Mutations in a minibinder against the relaxosome protein MobC

The target was the plasmid mobilization relaxosome protein MobC from Bacteroidales, possibly a single domain of it.

Target sequence: MRKQLDSLPLSGYNKTDILDIRNIVRSIKFSCNDLTAVRERMRKAGYTSISTFGRDCILNTAIIERVSSEQMATLNELIRERNNLNQIARACNAGRCWSVANEASALIRKLDAAISLFNENKP

Starting binder sequence: MSEEERRLSFEVLEVAARFLRHAIRVMPLPPEVKEELDALARRVEEAAANGEGDPSELSRILMELFDRFFEAYERERRAAR

Folding the sequences together gives this model.
């Protein structure tokens, strides 16, 4: 049996009280450099629990969107265009238009590289 | 190159140029770099849309524009450290 005090039955709680129980776990992976920076920020702010610090930061910091809704719409446009190009390349292969298929494939590699850069800017 | 192959080549170039213009818009690049790259990519897109020029030369230019785009982004990434 775990030593957790939070294993009590939920009967007798109202719905609001159940929603406020801190019993859901989510993992966050840190690099060594990330963790060092986090611990220094905790020290400066007077925190000793990374769980409490992380929750306070997530809930109380002004949200800085890593990808705005506008940027997400543009990402979807990029993926749509990449798919359009791939469809043309497949049609060229089926129709034995090898020079066009080769050009399209080379461009698709550039498109995929660009999409990869966009994804690097996401969490 | 057949007429169909030529038309397909221009369609490929137009789509890829339009893609590059979208990528330039969203990536964190200096405004002057965005304007320069977008102006050149727009010329390729318009030439392809109108079926004007040599598709092989437009392809070479567009590939070079992608490379300049990647180089510009890498330069900004290093400077932001």
């Amino acid at each position: 049996m775990r030593k957790q005090l939070d294993s009590l039955p939920l009967s007798g709680y109202n719905k609001t009280d159940i929603l406020d129980i801190r019993n859901i776990v989510r993992s966050i992976k840190f690099s060594c450099n990330d963790l060092t920076a986090v611990r220094e920020r905790m020290r400066k702010a007077g925190y000793t629990s990374i769980s409490t610090f992380g929750r306070d930061c997530i809930l109380n910091t002004a949200i800085i969107e890593r990808v705005s809704s506008e940027q997400m719409a543009t990402l979807n446009e990029l993926i749509r265009e990449r798919n359009n190009l791939n469809q043309i390349a497949r049609a060229c292969n089926a129709g034995r238009c090898w020079s066009v298929a080769n050009e399209a494939s080379a461009l698709i590699r550039k498109l995929d590289a660009a999409i990869s850069l966009f994804n690097e800017n996401k969490p | 190159m057949s007429e169909e192959e030529r038309r397909l080549s221009f369609e490929v170039l137009e789509v890829a140029a339009r893609f590059l213009r979208h990528a330039i818009r969203v990536m964190p690049l200096p405004p002057e770099v965005k304007e320069e790259l977008d102006a050149l990519a727009r010329r390729v897109e318009e030439a392809a849309a109108n079926g004007e020029g040599d598709p092989s030369e437009l392809s070479r230019i567009l590939m070079e524009l992608f490379d300049r785009f990647f180089e510009a982004y890498e330069r900004e990434r290093r400077a932001a450290r």

All structures and effects on binding below are a model's predictions, presumably reasonable estimates but not measurements.

Mutant 1 introduced V12I and F19L into the starting binder, the initial reference, and came out far behind in the prediction. In the binder's first helix, V12 had touched target L85, I88 and A104, while F19 lay among L78, E81, L111, A114 and I115. The mutant could not be placed reliably. Leucine may have underfilled the mostly hydrophobic site of F19, or isoleucine may have crowded position 12.

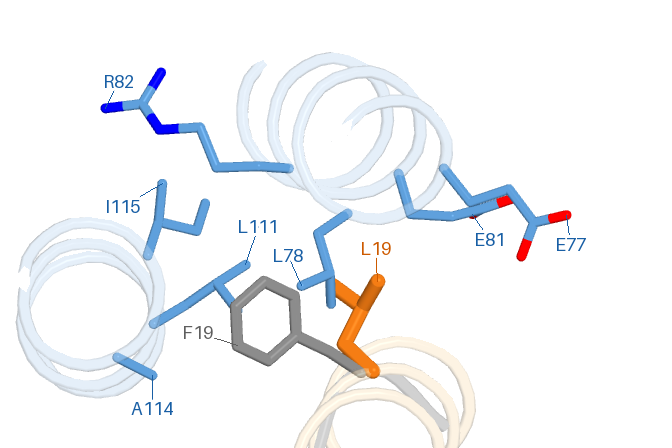
F19L near target L78, E81, L111, A114 and I115, with the old side chain gray, the new one orange and target residues blue. Dashes in these pictures mark polar contacts in a single prediction; some don't hold up in repeat predictions, and the text doesn't count them.

Mutant 2, S9V with F70V, was strongly disfavored by the calculation and had no dependable binding geometry. Binder S9 had only grazed target V100 and E103, whereas F70, in the third helix, had covered K110, A113, A114 and L117. Loss of that broad ring seemed the likelier cause.

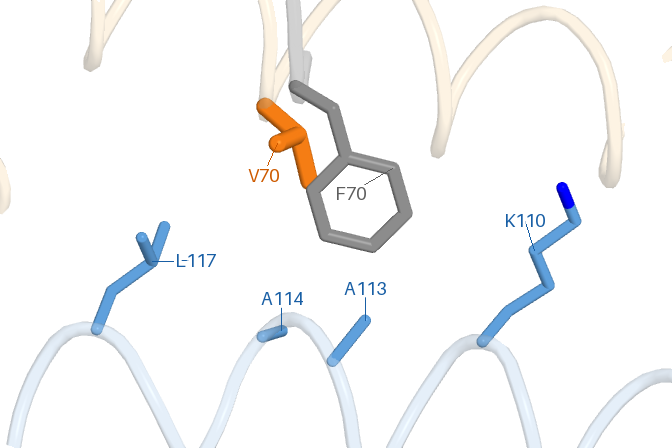
F70V with target K110, A113, A114 and L117.

In mutant 3, A16M and V26Y were predicted to impair binding severely. Binder A16 had rested against target L107, and V26 against T74 and F118. Either larger side chain might have held the helices apart, but the complex was too uncertain to tell.

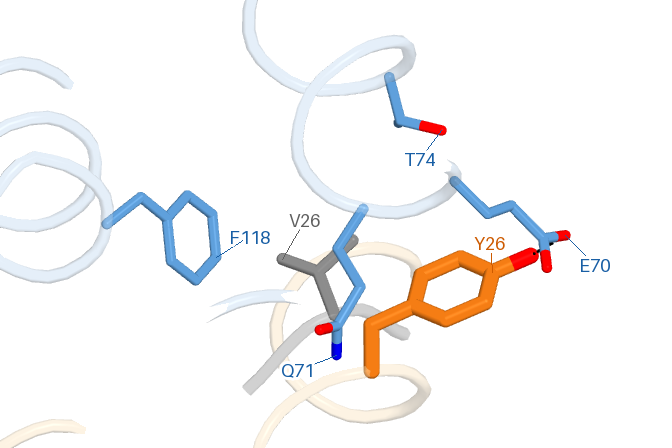
V26Y with target E70, Q71, T74 and F118.

Mutant 4 combined V12A with V15I and came out ahead in the prediction, becoming the reference. Binder A12 kept target I88 but gave up L85 and A104, while I15 added N84 and I88 to valine's contacts with E81 and L85. Binder F66 lost target L107. Shifting hydrophobic bulk by one helical turn may have improved the fit, though neither mutation was tested alone.

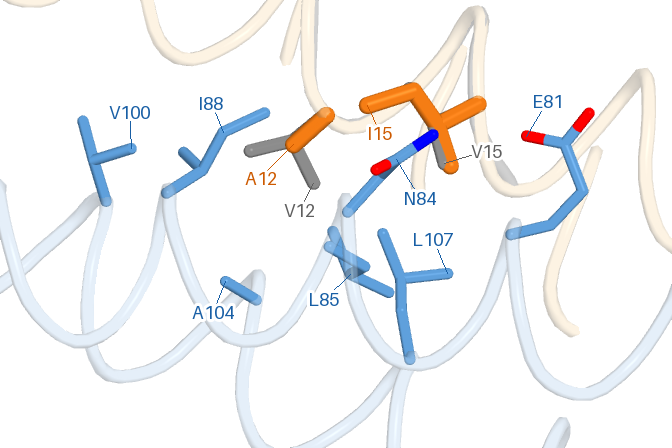
V15I and V12A with target E81, N84, L85, I88 and A104.

The calculation heavily disfavored mutant 5, A12W with H22R, and left its placement unresolved. Binder A12 had touched target I88, and H22 had skimmed E77, L78 and E81. Arginine could in principle pair with those glutamates, but tryptophan may have been too bulky for position 12.

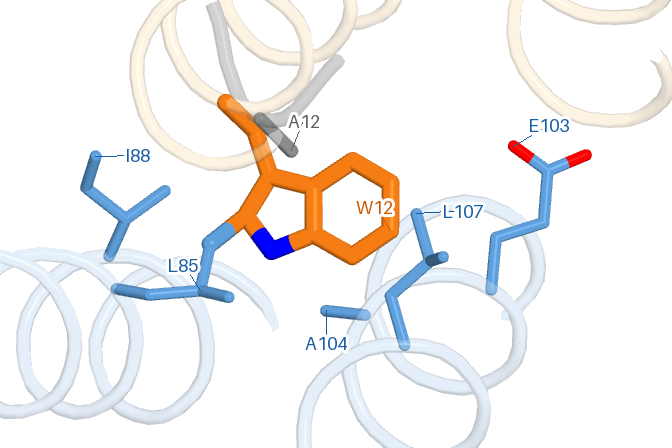
A12W with target L85, I88, E103, A104 and L107.

Mutant 6 carried H22K and F66Q and fell far behind in the prediction, with no trustworthy complex. Binder H22 had been marginal, while F66 had lain against target K110 and L111. Polar glutamine plausibly replaced that ring poorly, although a cost from lysine could not be excluded.

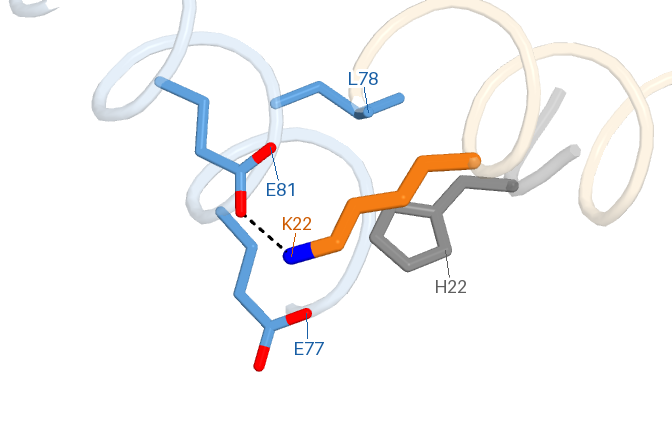
H22K with target E77, L78 and E81.

A12Y and H22M, in mutant 7, were predicted to impair binding. Binder Y12 reached beyond target I88 to L85, V100, E103, A104 and L107 and hydrogen-bonded to E103. M22 made firmer contact with target E77 and L78 than histidine had. These richer contacts did not explain the decline.

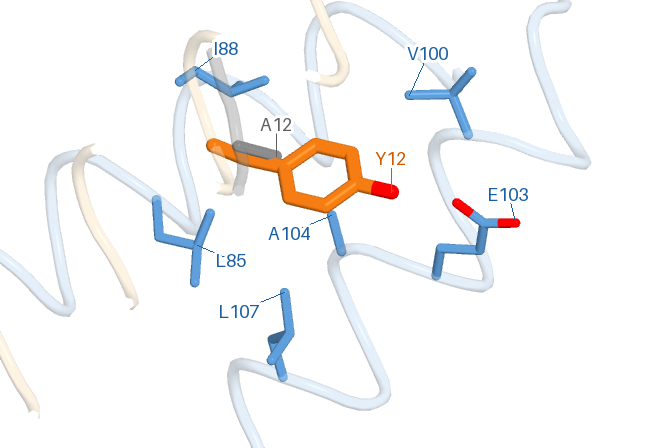
A12Y with target L85, I88, V100, E103, A104 and L107.

With L8P and I15V, mutant 8 was sharply disfavored by the calculation. Binder position 8 traded target C92 for C97, and V15 retained only L85. Binder E5 also lost target C97 and V100, and E11 lost I88. Proline, which cannot donate a backbone hydrogen bond, may have distorted the start of the first helix.

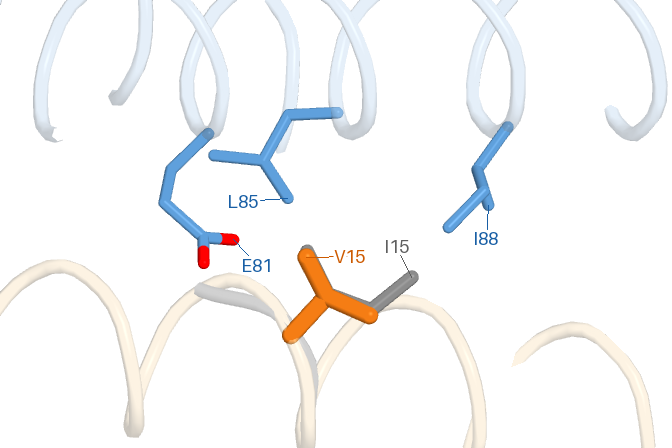
I15V with target E81, L85 and I88, the old binder laid onto the new pose.

Mutant 9, F19Y with Y73H, came out far behind in the prediction and could not be positioned with confidence. Tyrosine may have forced a hydroxyl into the nonpolar surroundings of binder F19, including target L78, L111 and I115. Histidine also offered less hydrophobic surface than binder Y73 had presented to target L117.

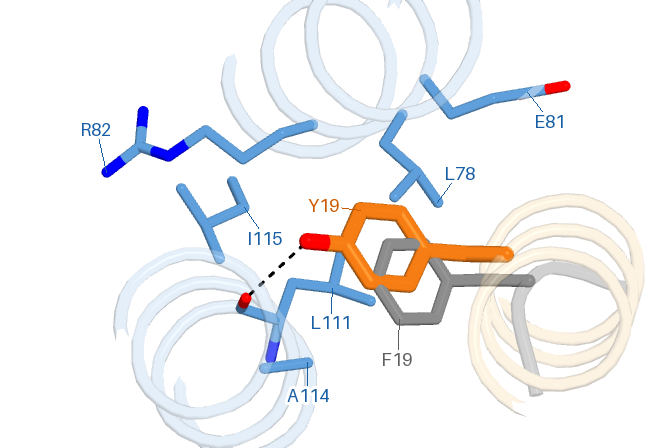
F19Y with target L78, E81, R82, L111, A114 and I115.

The calculation disfavored I15V and M27R in mutant 10. Binder V15 kept target E81, N84 and L85, but I88 lost contact with binder positions 11, 12 and 15. In the loop after the first helix, R27 kept target F118 but lost methionine's contact with L117. A charged side chain probably suited that hydrophobic patch poorly, though valine may have contributed.

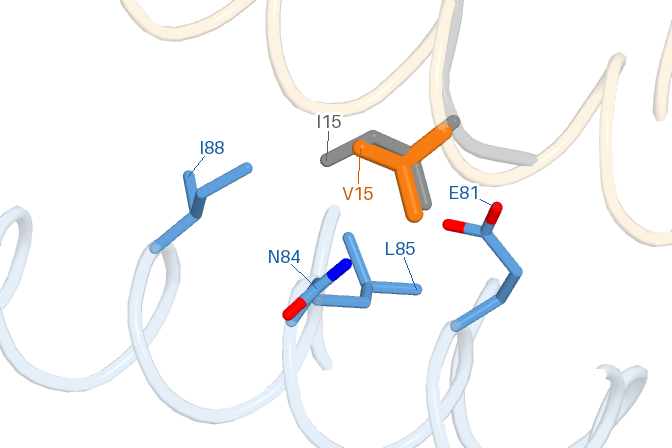
I15V with target E81, N84, L85 and I88.

Mutant 11, I15T with M27F, came out about level in the prediction, and the reference was retained. Binder T15 touched only target E81 and L85, and A12 lost I88, while F27 preserved the contacts with L117 and F118. Either isoleucine was dispensable or phenylalanine offset its loss.

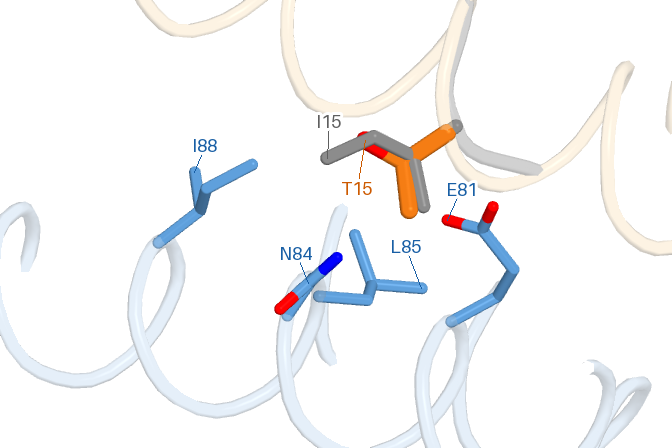
I15T with target E81, N84, L85 and I88.

For mutant 12, A16V and Y73Q were predicted to impair binding greatly, and no reliable arrangement emerged. Branched valine may have crowded target L107, where binder A16 had fitted. Glutamine also removed the binder ring that had met target L117.

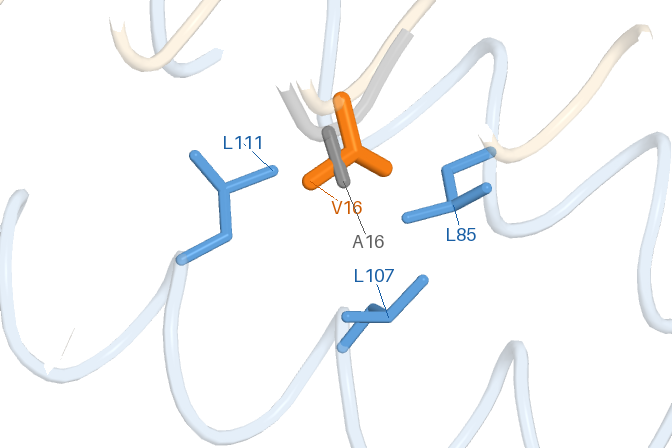
A16V with target L85, L107 and L111.

Mutant 13 paired V26A with S59F and was predicted to improve binding, so it became the reference. Binder A26 kept target F118 but released T74, and A12 lost I88. In the third helix, F59 exchanged serine's hydrogen bond to target E103 for nonpolar contact with E103, A106 and L107. The added hydrophobic cover was a plausible source of the gain, but it was not separated from V26A.

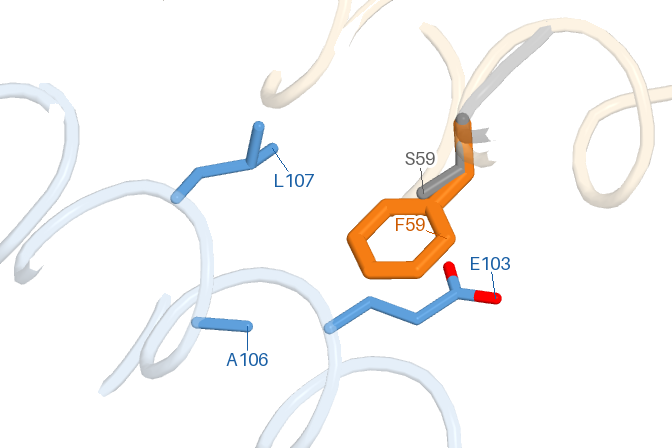
S59F with target E103, A106 and L107.

Mutant 14, bearing F19M and Y73F, trailed far behind in the prediction. Binder M19 kept target L78, E81 and L111 and gained E77, but lost A114 and I115. Binder I15 lost target N84 and L85, while A26 gained T74. Since F73 still touched target L117, the contacts pointed more toward methionine failing to fill the site of F19.

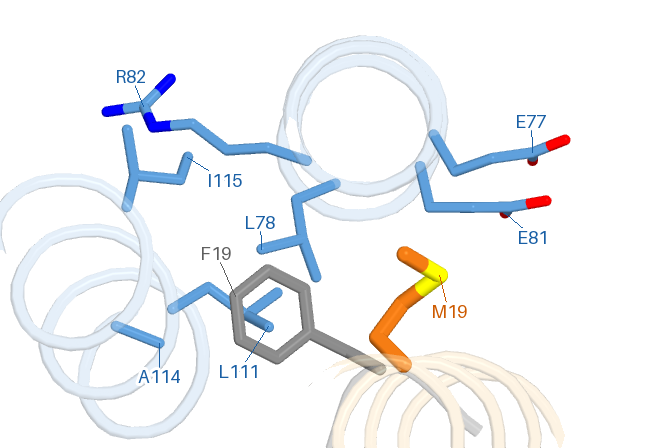
F19M with target E77, L78, E81, R82, L111, A114 and I115.

H22L and R43E, in mutant 15, were neither favored nor disfavored by the calculation and were not kept. Binder L22 added target L78 to histidine's contact with E77. Position 43, in the binder's second helix, had no persistent target contact with either charge.

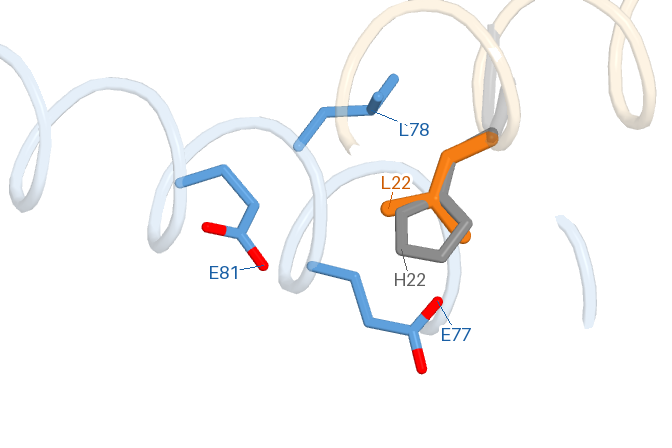
H22L with target E77, L78 and E81.

Mutant 16 contained A23M and F59Y, which left predicted binding essentially unchanged, so the reference stood. Binder M23 reached target L78, A114 and F118, where alanine had only brushed L78. Y59 kept target E103 and L107, but both it and binder M63 lost A106. The gains and losses may have cancelled.

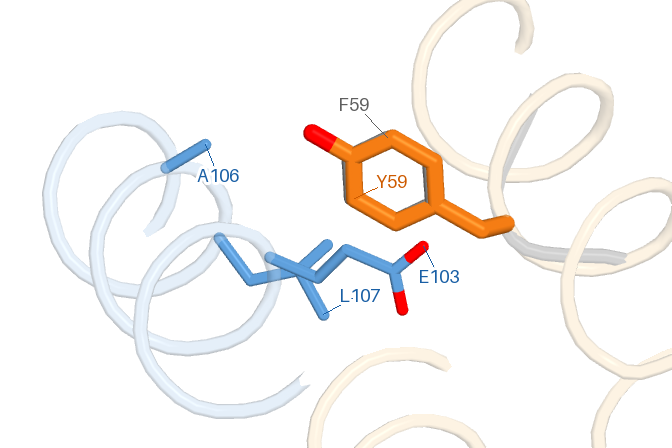
F59Y with target E103, A106 and L107.

In mutant 17, R18D and F66A were strongly disfavored by the calculation. Binder R18 had formed a salt bridge with target E81, whereas D18 put a negative charge beside E77 and E81. Binder A66 kept target K110 but lost L111, and A16 lost L107. Charge repulsion and lost hydrophobic packing could both have contributed.

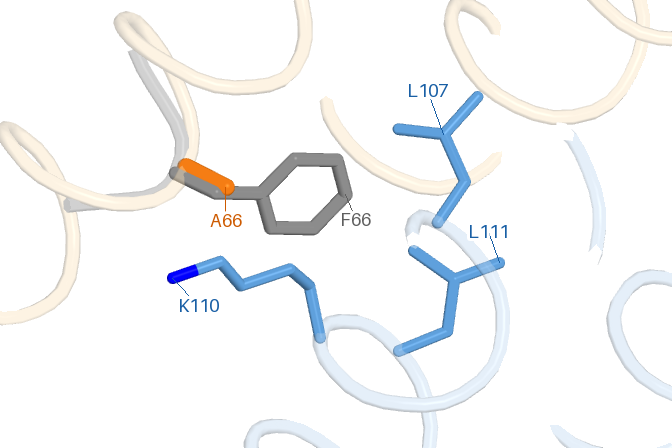
F66A with target L107, K110 and L111.

The best design overall was mutant 13, carrying V12A, V15I, V26A and S59F. It came out ahead of the starting binder in the prediction, with a confidently modelled interface.

Final binder sequence: MSEEERRLSFEALEIAARFLRHAIRAMPLPPEVKEELDALARRVEEAAANGEGDPSELFRILMELFDRFFEAYERERRAAR

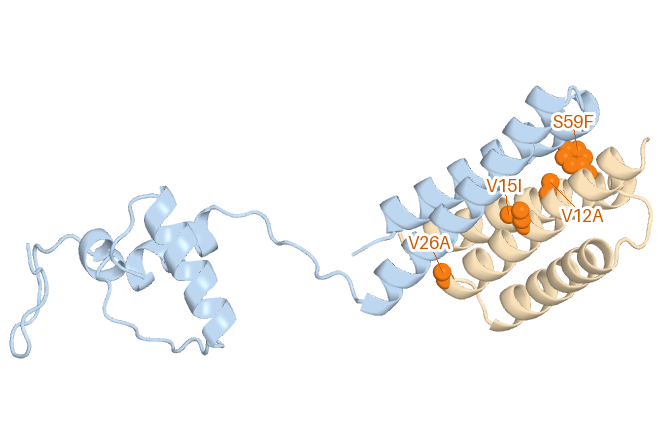
The final complex, with the target pale blue, the binder pale orange and side chains that differ from the start as orange spheres.

Although all mutations were tested in pairs, the predictions favored a largely hydrophobic face on the binder's first and third helices. They favored binder F19 among target L78, L111, A114 and I115, F66 against K110 and L111, and F70 and Y73 toward L117. The best design also had isoleucine at binder position 15 beside target L85, phenylalanine at 59 over A106 and L107, and alanine at 12, 16 and 26. Binder position 27 appeared to suit methionine or phenylalanine against target L117 and F118. Salt bridges joined binder R18 to target E81 and binder D67 to target K110.

The predictions argued against binder mutants with bulky side chains at 12, 16 or 26, any tested replacement of F19, or loss of the rings at 66 and 70. Proline at 8, an acid at 18 and arginine at 27 likewise appeared only in disfavored mutants. Additional contacts alone did not ensure better predicted binding.